Interviewer: The target is the YadA C-terminal domain-containing protein from Proteus.

Its sequence is: MNDRIDENAKKANAGIASVAAMTNIPYVNYQKFSVGAGLGNYRNGNAIAVGMQYKLNENTHVRASTSWNSSDSAVFGGGIAIGW

The starting minibinder is: SEEALVEELLGLSDVEMSERLGRLAERDPYAMLRVFRQVAERLAEEQFEANLRQKREEGELTEAAIAEIRRQKQAFLANVERIIAIFAAIIANN

Predicted starting complex, target first:
């Protein structure tokens, strides 16, 4: 049967939706704290995301976010950006 | 009240919500963290109900499916608390 293929497709679509949600959190770089939520949709997958960013100094930002979706486990991500 | 602010934020666009929370953080960053948690909890409730509804429509809403969806919700909320802990530490050190 194709149940395993269909289930894997749902999880993949949900995972893509989670990444879309996380990338669409509208951070505002001129604020010391930037906090937000995002939504994602891809085919039959959908997701919500929330995240936060902090400006440590003019050259350094820290960010963390997480997402949950229609078919699979929560996603967590983070990063540090350093510029000069 | 914080409950009223959460309801208002959930009605805003994502950009408007981000701007409002950023302004709150300037005045009271710990209040911002509390409101962030509540917004995340409300979004998680909506996703939970949507996932249950989808399983029901597919004819797959079993006790095992409900337990798994609940576990996924708790994992998401645990990640929210991890984010809060990170940024609370940043607030305390700055």
């Amino acid at each position: 049967m194709n149940d395993r293929i269909d289930e894997n497709a749902k999880k993949a679509n949900a995972g893509i939706a989670s990444v879309a949600a996380m990338t669409n959190i509208p951070y505002v770089n001129y604020q010391k704290f930037s906090v937000g939520a995002g939504l994602g949709n891809y085919r039959n997958g959908n997701a919500i995301a929330v995240g936060m960013q902090y400006k440590l100094n003019e050259n350094t930002h820290v960010r963390a976010s997480t997402s949950w979706n229609s078919s699979d486990s929560a996603v967590f991500g983070g990063g540090i950006a350093i510029g000069w | 009240s914080e409950e009223a602010l959460v309801e208002e934020l959930l009605g805003l666009s994502d950009v408007e919500m981000s701007e409002r929370l950023g302004r709150l953080a300037e005045r009271d960053p710990y209040a911002m963290l509390r409101v962030f948690r509540q917004v995340a909890e409300r979004l998680a409730e909506e996703q939970f109900e949507a996932n249950l509804r989808q399983k029901r429509e597919e004819g797959e809403l079993t006790e095992a499916a409900i337990a798994e969806i609940r576990r996924q919700k708790q994992a998401f909320l645990a990640n929210v608390e991890r984010i809060i802990a990170i940024f609370a530490a940043i607030i305390a050190n700055n």

Designer: Every structure and binding effect discussed here is a computed prediction, not a measurement.

Interviewer: The binder's F36 rests on target V35, V50, G51 and M52. What does F36→M do?

Designer: It ranks about the same, so the starting design stays. Methionine keeps V35 and M52 but lets go of V50 and G51. A flexible hydrophobic chain apparently substitutes adequately for the ring.

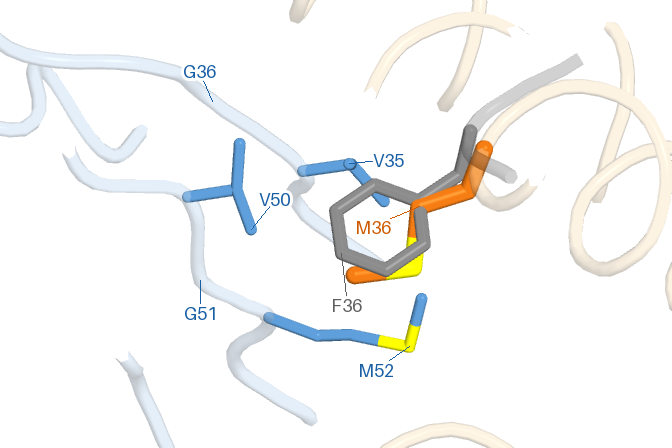
F36→M beside target V35, V50, G51 and M52, with the old side chain gray, the new one orange and target residues blue. Dashes in these pictures mark polar contacts in a single prediction; a bond that most other predictions lack is treated as absent in the text.

Interviewer: What about E19→L + R82→Q? Binder E19 grazes target V28, Y30 and Q31, while R82 lies on the target's F76.

Designer: Predicted binding is essentially unchanged, and neither swap is kept. L19 settles against V28 and makes a backbone hydrogen bond to Q31, while Q82 retains the F76 contact. The extra packing on that target loop seems to add little.

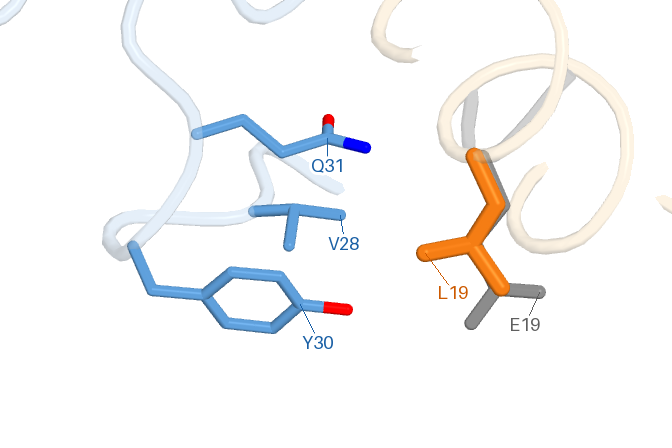
E19→L with target V28, Y30 and Q31.

Interviewer: Binder Q72 hydrogen-bonds to target W68 and packs against W68, D72 and S73. How does Q72→K fare?

Designer: It scores above the start and becomes the best design so far. Lysine loses the hydrogen bond but keeps the packing. Its positive charge may suit the target's acidic D72, although no salt bridge appears. The gain comes despite binder E60 now sitting near the like-charged target E7.

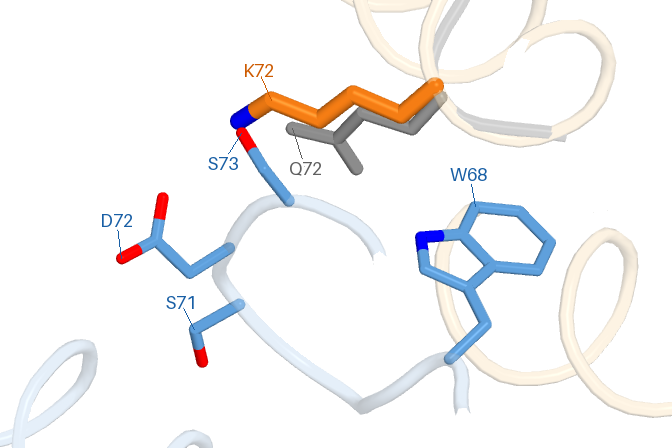
Q72→K with target W68, S71, D72 and S73.

Interviewer: Take S18→T + A40→K + N51→Q. Binder S18 hydrogen-bonds to target S34 and the V35 backbone, A40 touches V50, and N51 contacts S70 and bonds to the N69 backbone.

Designer: That design ranks far worse and is dropped. T18 touches P26 and keeps the V35 bond but loses S34. K40 hardly reaches V50, while Q51 keeps its contacts and adds W68. Binder Q47 also loses target N46 and N69. A long, charged lysine may fit poorly where alanine met a hydrophobic surface, but any of the swaps could contribute.

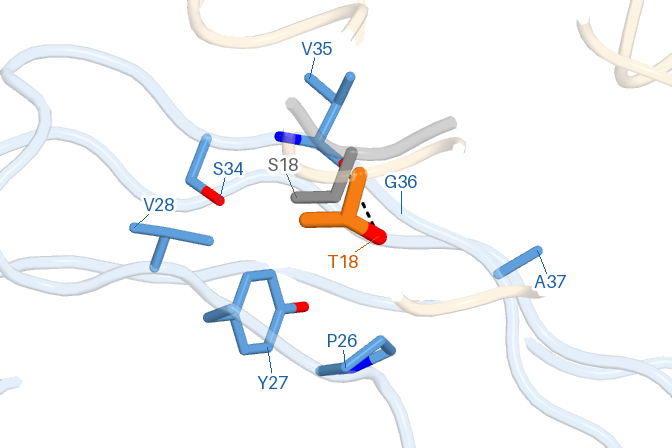
S18→T with target P26, S34, V35 and nearby residues.

Interviewer: And V15→E + A50→R? Binder V15 sits on target P26, and A50 has no stable partner.

Designer: The pair is predicted to improve binding, and both swaps carry forward. E15 still sits on P26, and R50 just brushes target N46 and I48. Such modest changes don't explain the gain or show which swap is responsible.

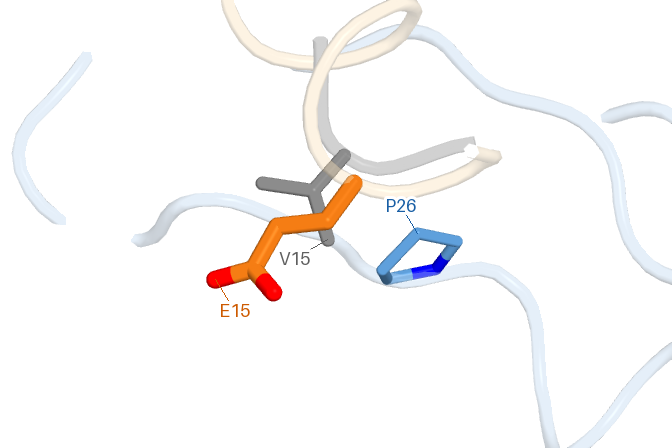
V15→E with target P26.

Interviewer: Binder I91 leans on the target's F33. What happens with I91→V?

Designer: The ranking holds steady, so isoleucine stays. Valine still reaches F33, suggesting that the extra carbon is dispensable.

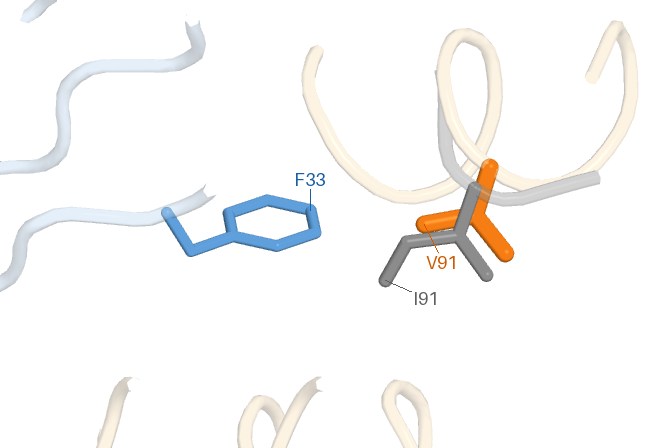
I91→V with target F33.

Interviewer: How about L43→F + N94→L? Binder L43 skims target A37, I48 and V50, and N94 skims Y54.

Designer: This scores below the best design so far and is set aside. F43 packs against A37 and I48, and L94 against F33 and Y54, while binder F87 loses target R63. The added hydrophobic bulk may disturb the fit nearby, though the contacts give no clear cause.

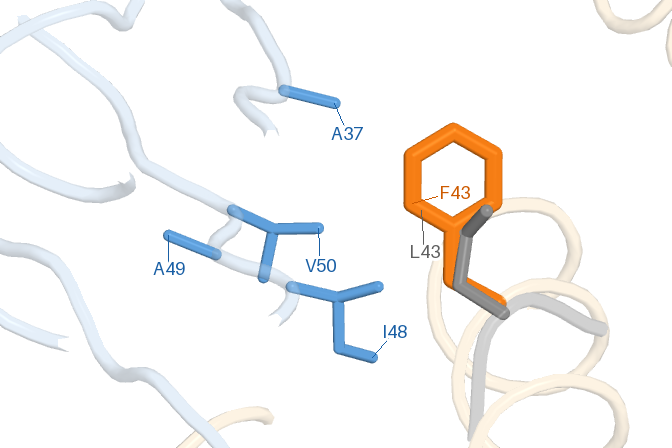
L43→F with target A37, I48, A49 and V50.

Interviewer: Binder E26 makes no lasting contact with the target. Does E26→D matter?

Designer: The design ranks level and isn't adopted. Aspartate keeps the charge and likewise finds no partner, which probably explains the indifference.

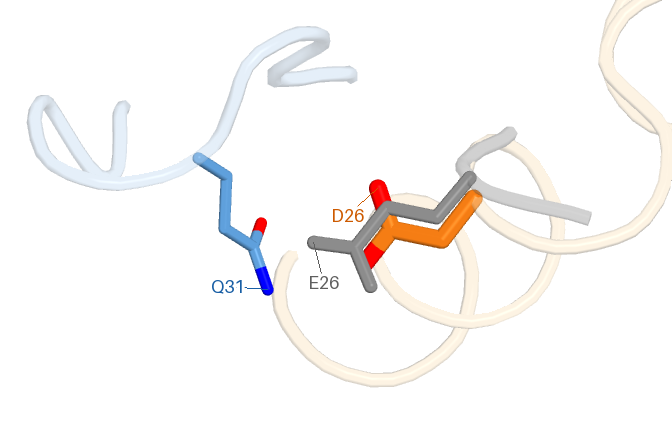
E26→D with target Q31.

Interviewer: Consider F76→Y + N79→L + I90→W. Binder F76 covers target I48, T66, S67 and W68. N79 hydrogen-bonds to T66 and touches the target's own F76, and I90 meets Y54.

Designer: Together they are predicted to impair binding greatly, so none is kept. Y76 has the same partners, L79 adds A74 but cannot hydrogen-bond to T66, and W90 extends to L56 and V62. Binder F87 loses target R63. The missing hydrogen bond, a hydroxyl in a snug site or tryptophan's bulk could each be costly.

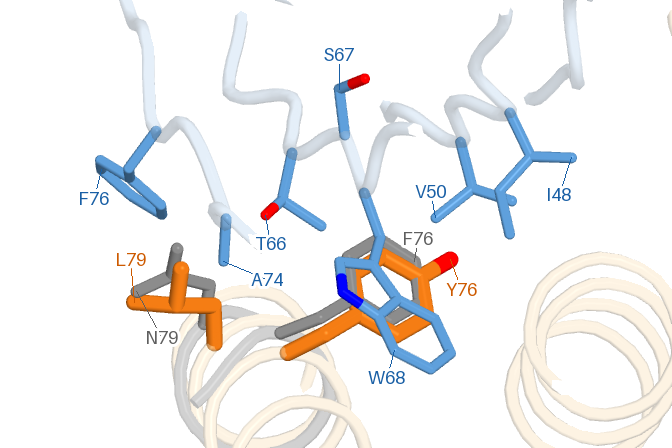
F76→Y + N79→L with target I48, T66, W68, F76 and nearby residues.

Interviewer: Binder E15 rests against target P26. What does E15→T give?

Designer: There is no real change in rank, and glutamate stays. Threonine only grazes P26, so neither firm packing nor negative charge seems essential here. That hints that R50 mattered in the earlier pair, without proving it.

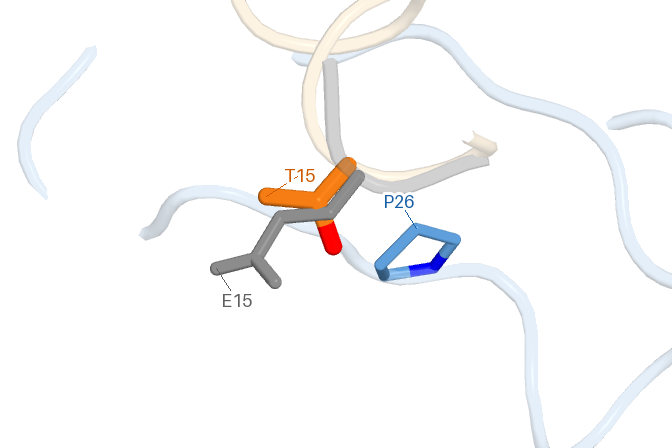
E15→T with target P26.

Interviewer: What about L12→M + R50→A + K72→Q? Binder L12 has no steady partner, R50 brushes target N46 and I48, and K72 lies against W68, D72 and S73.

Designer: It ranks worse and is discarded. M12 and A50 make no steady contact, and Q72 regains its hydrogen bond to W68. The drop fits the earlier preference for lysine at 72, though losing R50 or changing L12 may contribute.

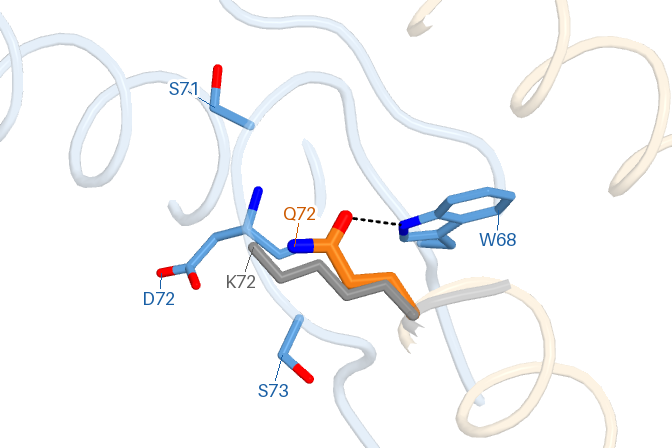
K72→Q with target W68, S71, D72 and S73.

Interviewer: Binder M32 packs against target F33, V35 and M52, and E58 forms a salt bridge with target K10. How does M32→L + E58→W do?

Designer: Predicted binding weakens, so both are left behind. L32 loses M52, and W58 has no stable contact at all. Binder P29 and L33 pick up target F33, while E19 loses a backbone bond to Q31. The broken salt bridge is a plausible cause, but it isn't isolated.

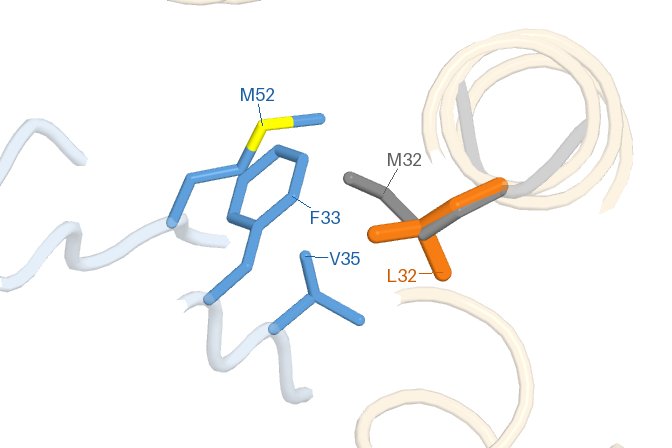
M32→L with target F33, V35 and M52.

Interviewer: And D14→I + F48→K? Binder D14 touches target P26, and F48 sits against W68.

Designer: The pair scores below the best design so far and is not retained. I14 adds A37, and K48 still touches W68. Lysine probably makes a poorer partner for tryptophan than an aromatic ring does, though I14 may share the blame.

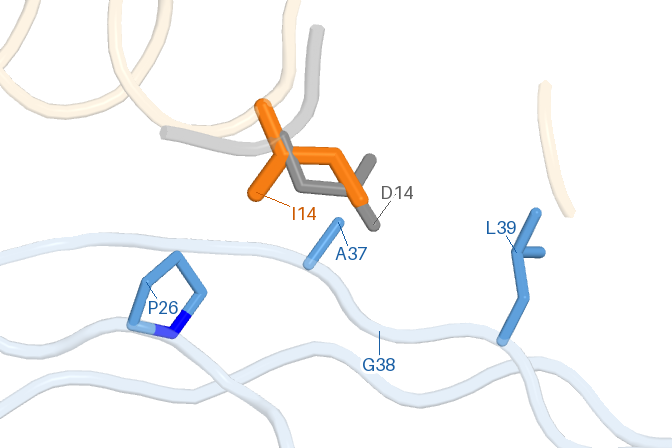
D14→I with target P26, A37, G38 and L39.

Interviewer: Take E58→R + K72→Q. Binder E58 pairs with target K10, and K72 contacts W68, D72 and S73.

Designer: This ranks much worse and is dropped. R58 presses against K10, putting like charges together, while Q72 bonds to W68 but loses S73. Glutamine at 72 already ranked below lysine, and replacing attraction with repulsion likely deepens the loss. Both designs lacking E58 suggest that K10 favors an acidic partner.

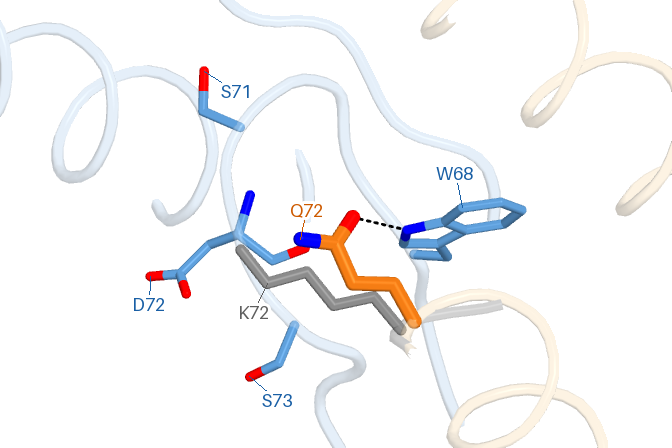
K72→Q with target W68, S71, D72 and S73.

Interviewer: What of M17→L + P29→Y + Q47→E? Binder M17 grazes target V35 and A37, and P29 grazes F33. Q47 hydrogen-bonds to N46 and packs against I48, W68 and N69.

Designer: The prediction is a large loss of binding, and the swaps are abandoned. L17 changes little and Y29 packs against F33, but E47 loses N46 and N69. Binder F36, A40 and F48 lose target G51, V50 and W68, respectively. Glutamate lacks glutamine's hydrogen-bond donor and brings charge to a hydrophobic patch, making it a likely but unproven culprit.

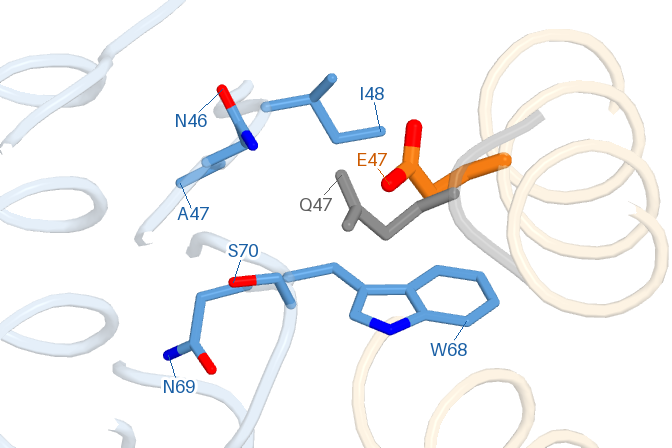
Q47→E with target N46, I48, W68, N69 and nearby residues.

Interviewer: How about A25→E + M32→I + L33→Q? Binder A25 touches target F33, M32 meets F33, V35 and M52, and L33 rests on M52.

Designer: It scores about even, so the best design so far stands. E25 keeps F33, I32 loses M52, and Q33 scarcely reaches it, while binder I91 gains target Y54. Looser packing on M52 seems tolerable, which points further toward E58→W as the trouble in the M32→L design.

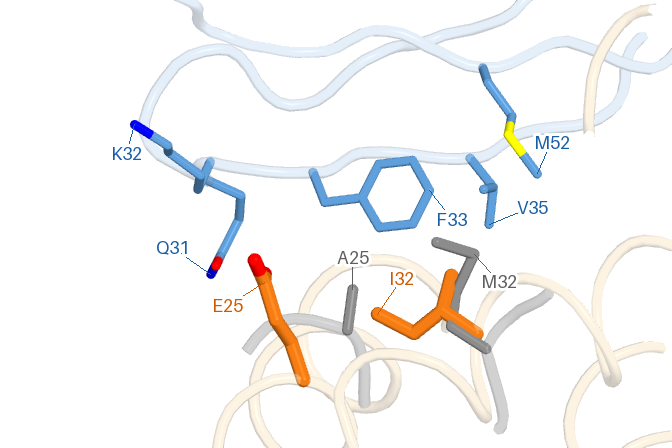
M32→I and A25→E with target F33, V35, M52 and nearby residues.

Interviewer: And D14→Q + A75→E + I90→L? Binder D14 touches target P26, A75 brushes A74, and I90 lies on Y54.

Designer: This design ranks better, and all the swaps are kept. Q14 adds A37, E75 lightly touches S73 and A74, and L90 stays on Y54, now joined by binder N94. Binder E19 loses its backbone bond to Q31. A better fit around Y54 or A37 may help, but I14 also reached A37 in a design that ranked worse, and no swap can be credited alone.

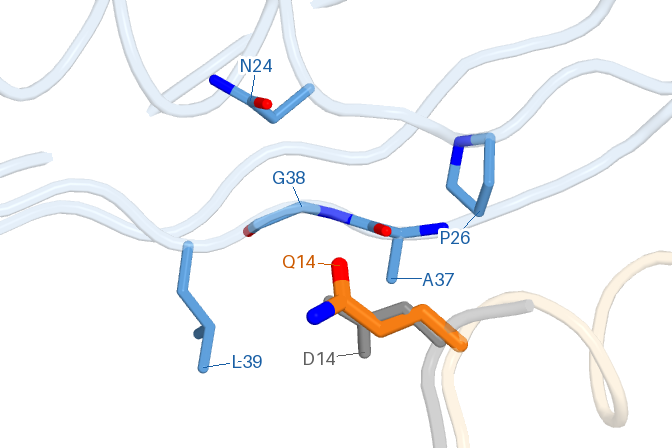
D14→Q with target N24, P26, A37, G38 and L39.

Interviewer: Which design is best overall?

Designer: That last one, which ranks far better than the start and has a confidently predicted interface. It carries D14→Q + V15→E + A50→R + Q72→K + A75→E + I90→L.

Its sequence is: SEEALVEELLGLSQEEMSERLGRLAERDPYAMLRVFRQVAERLAEEQFERNLRQKREEGELTEAAIAEIRRKKQEFLANVERIIAIFAALIANN

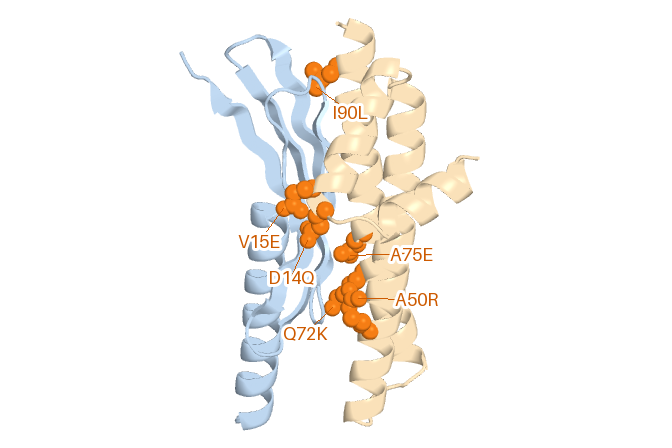
The final complex, with the target pale blue, the binder pale orange and side chains that differ from the start as orange spheres.

Interviewer: What does this target want from a binder?

Designer: The predictions favor hydrophobic cover for its strands. Binder M32, F36, F76, I83, F87 and L90 supply much of that, and A40 stays small against target V50. Target W68 is surrounded by binder Q47, F48, I69, K72, K73 and F76. Lysine at 72 is the only improvement isolated by a single swap.

Among the polar contacts, the predictions favor keeping binder S18 by target S34 and V35, neutral amides at 47, 51 and 79 by N46, N69 and T66, and an acid at 58 opposite K10. Binder positions 15, 26, 36 and 91 tolerate the changes tried.

They disfavor positive charge facing K10, charge at binder 40, 47 or 48, and added bulk at 43 or 90, although all these warnings come from combined swaps. Extra hydrophobic contact alone does not reliably improve predicted binding.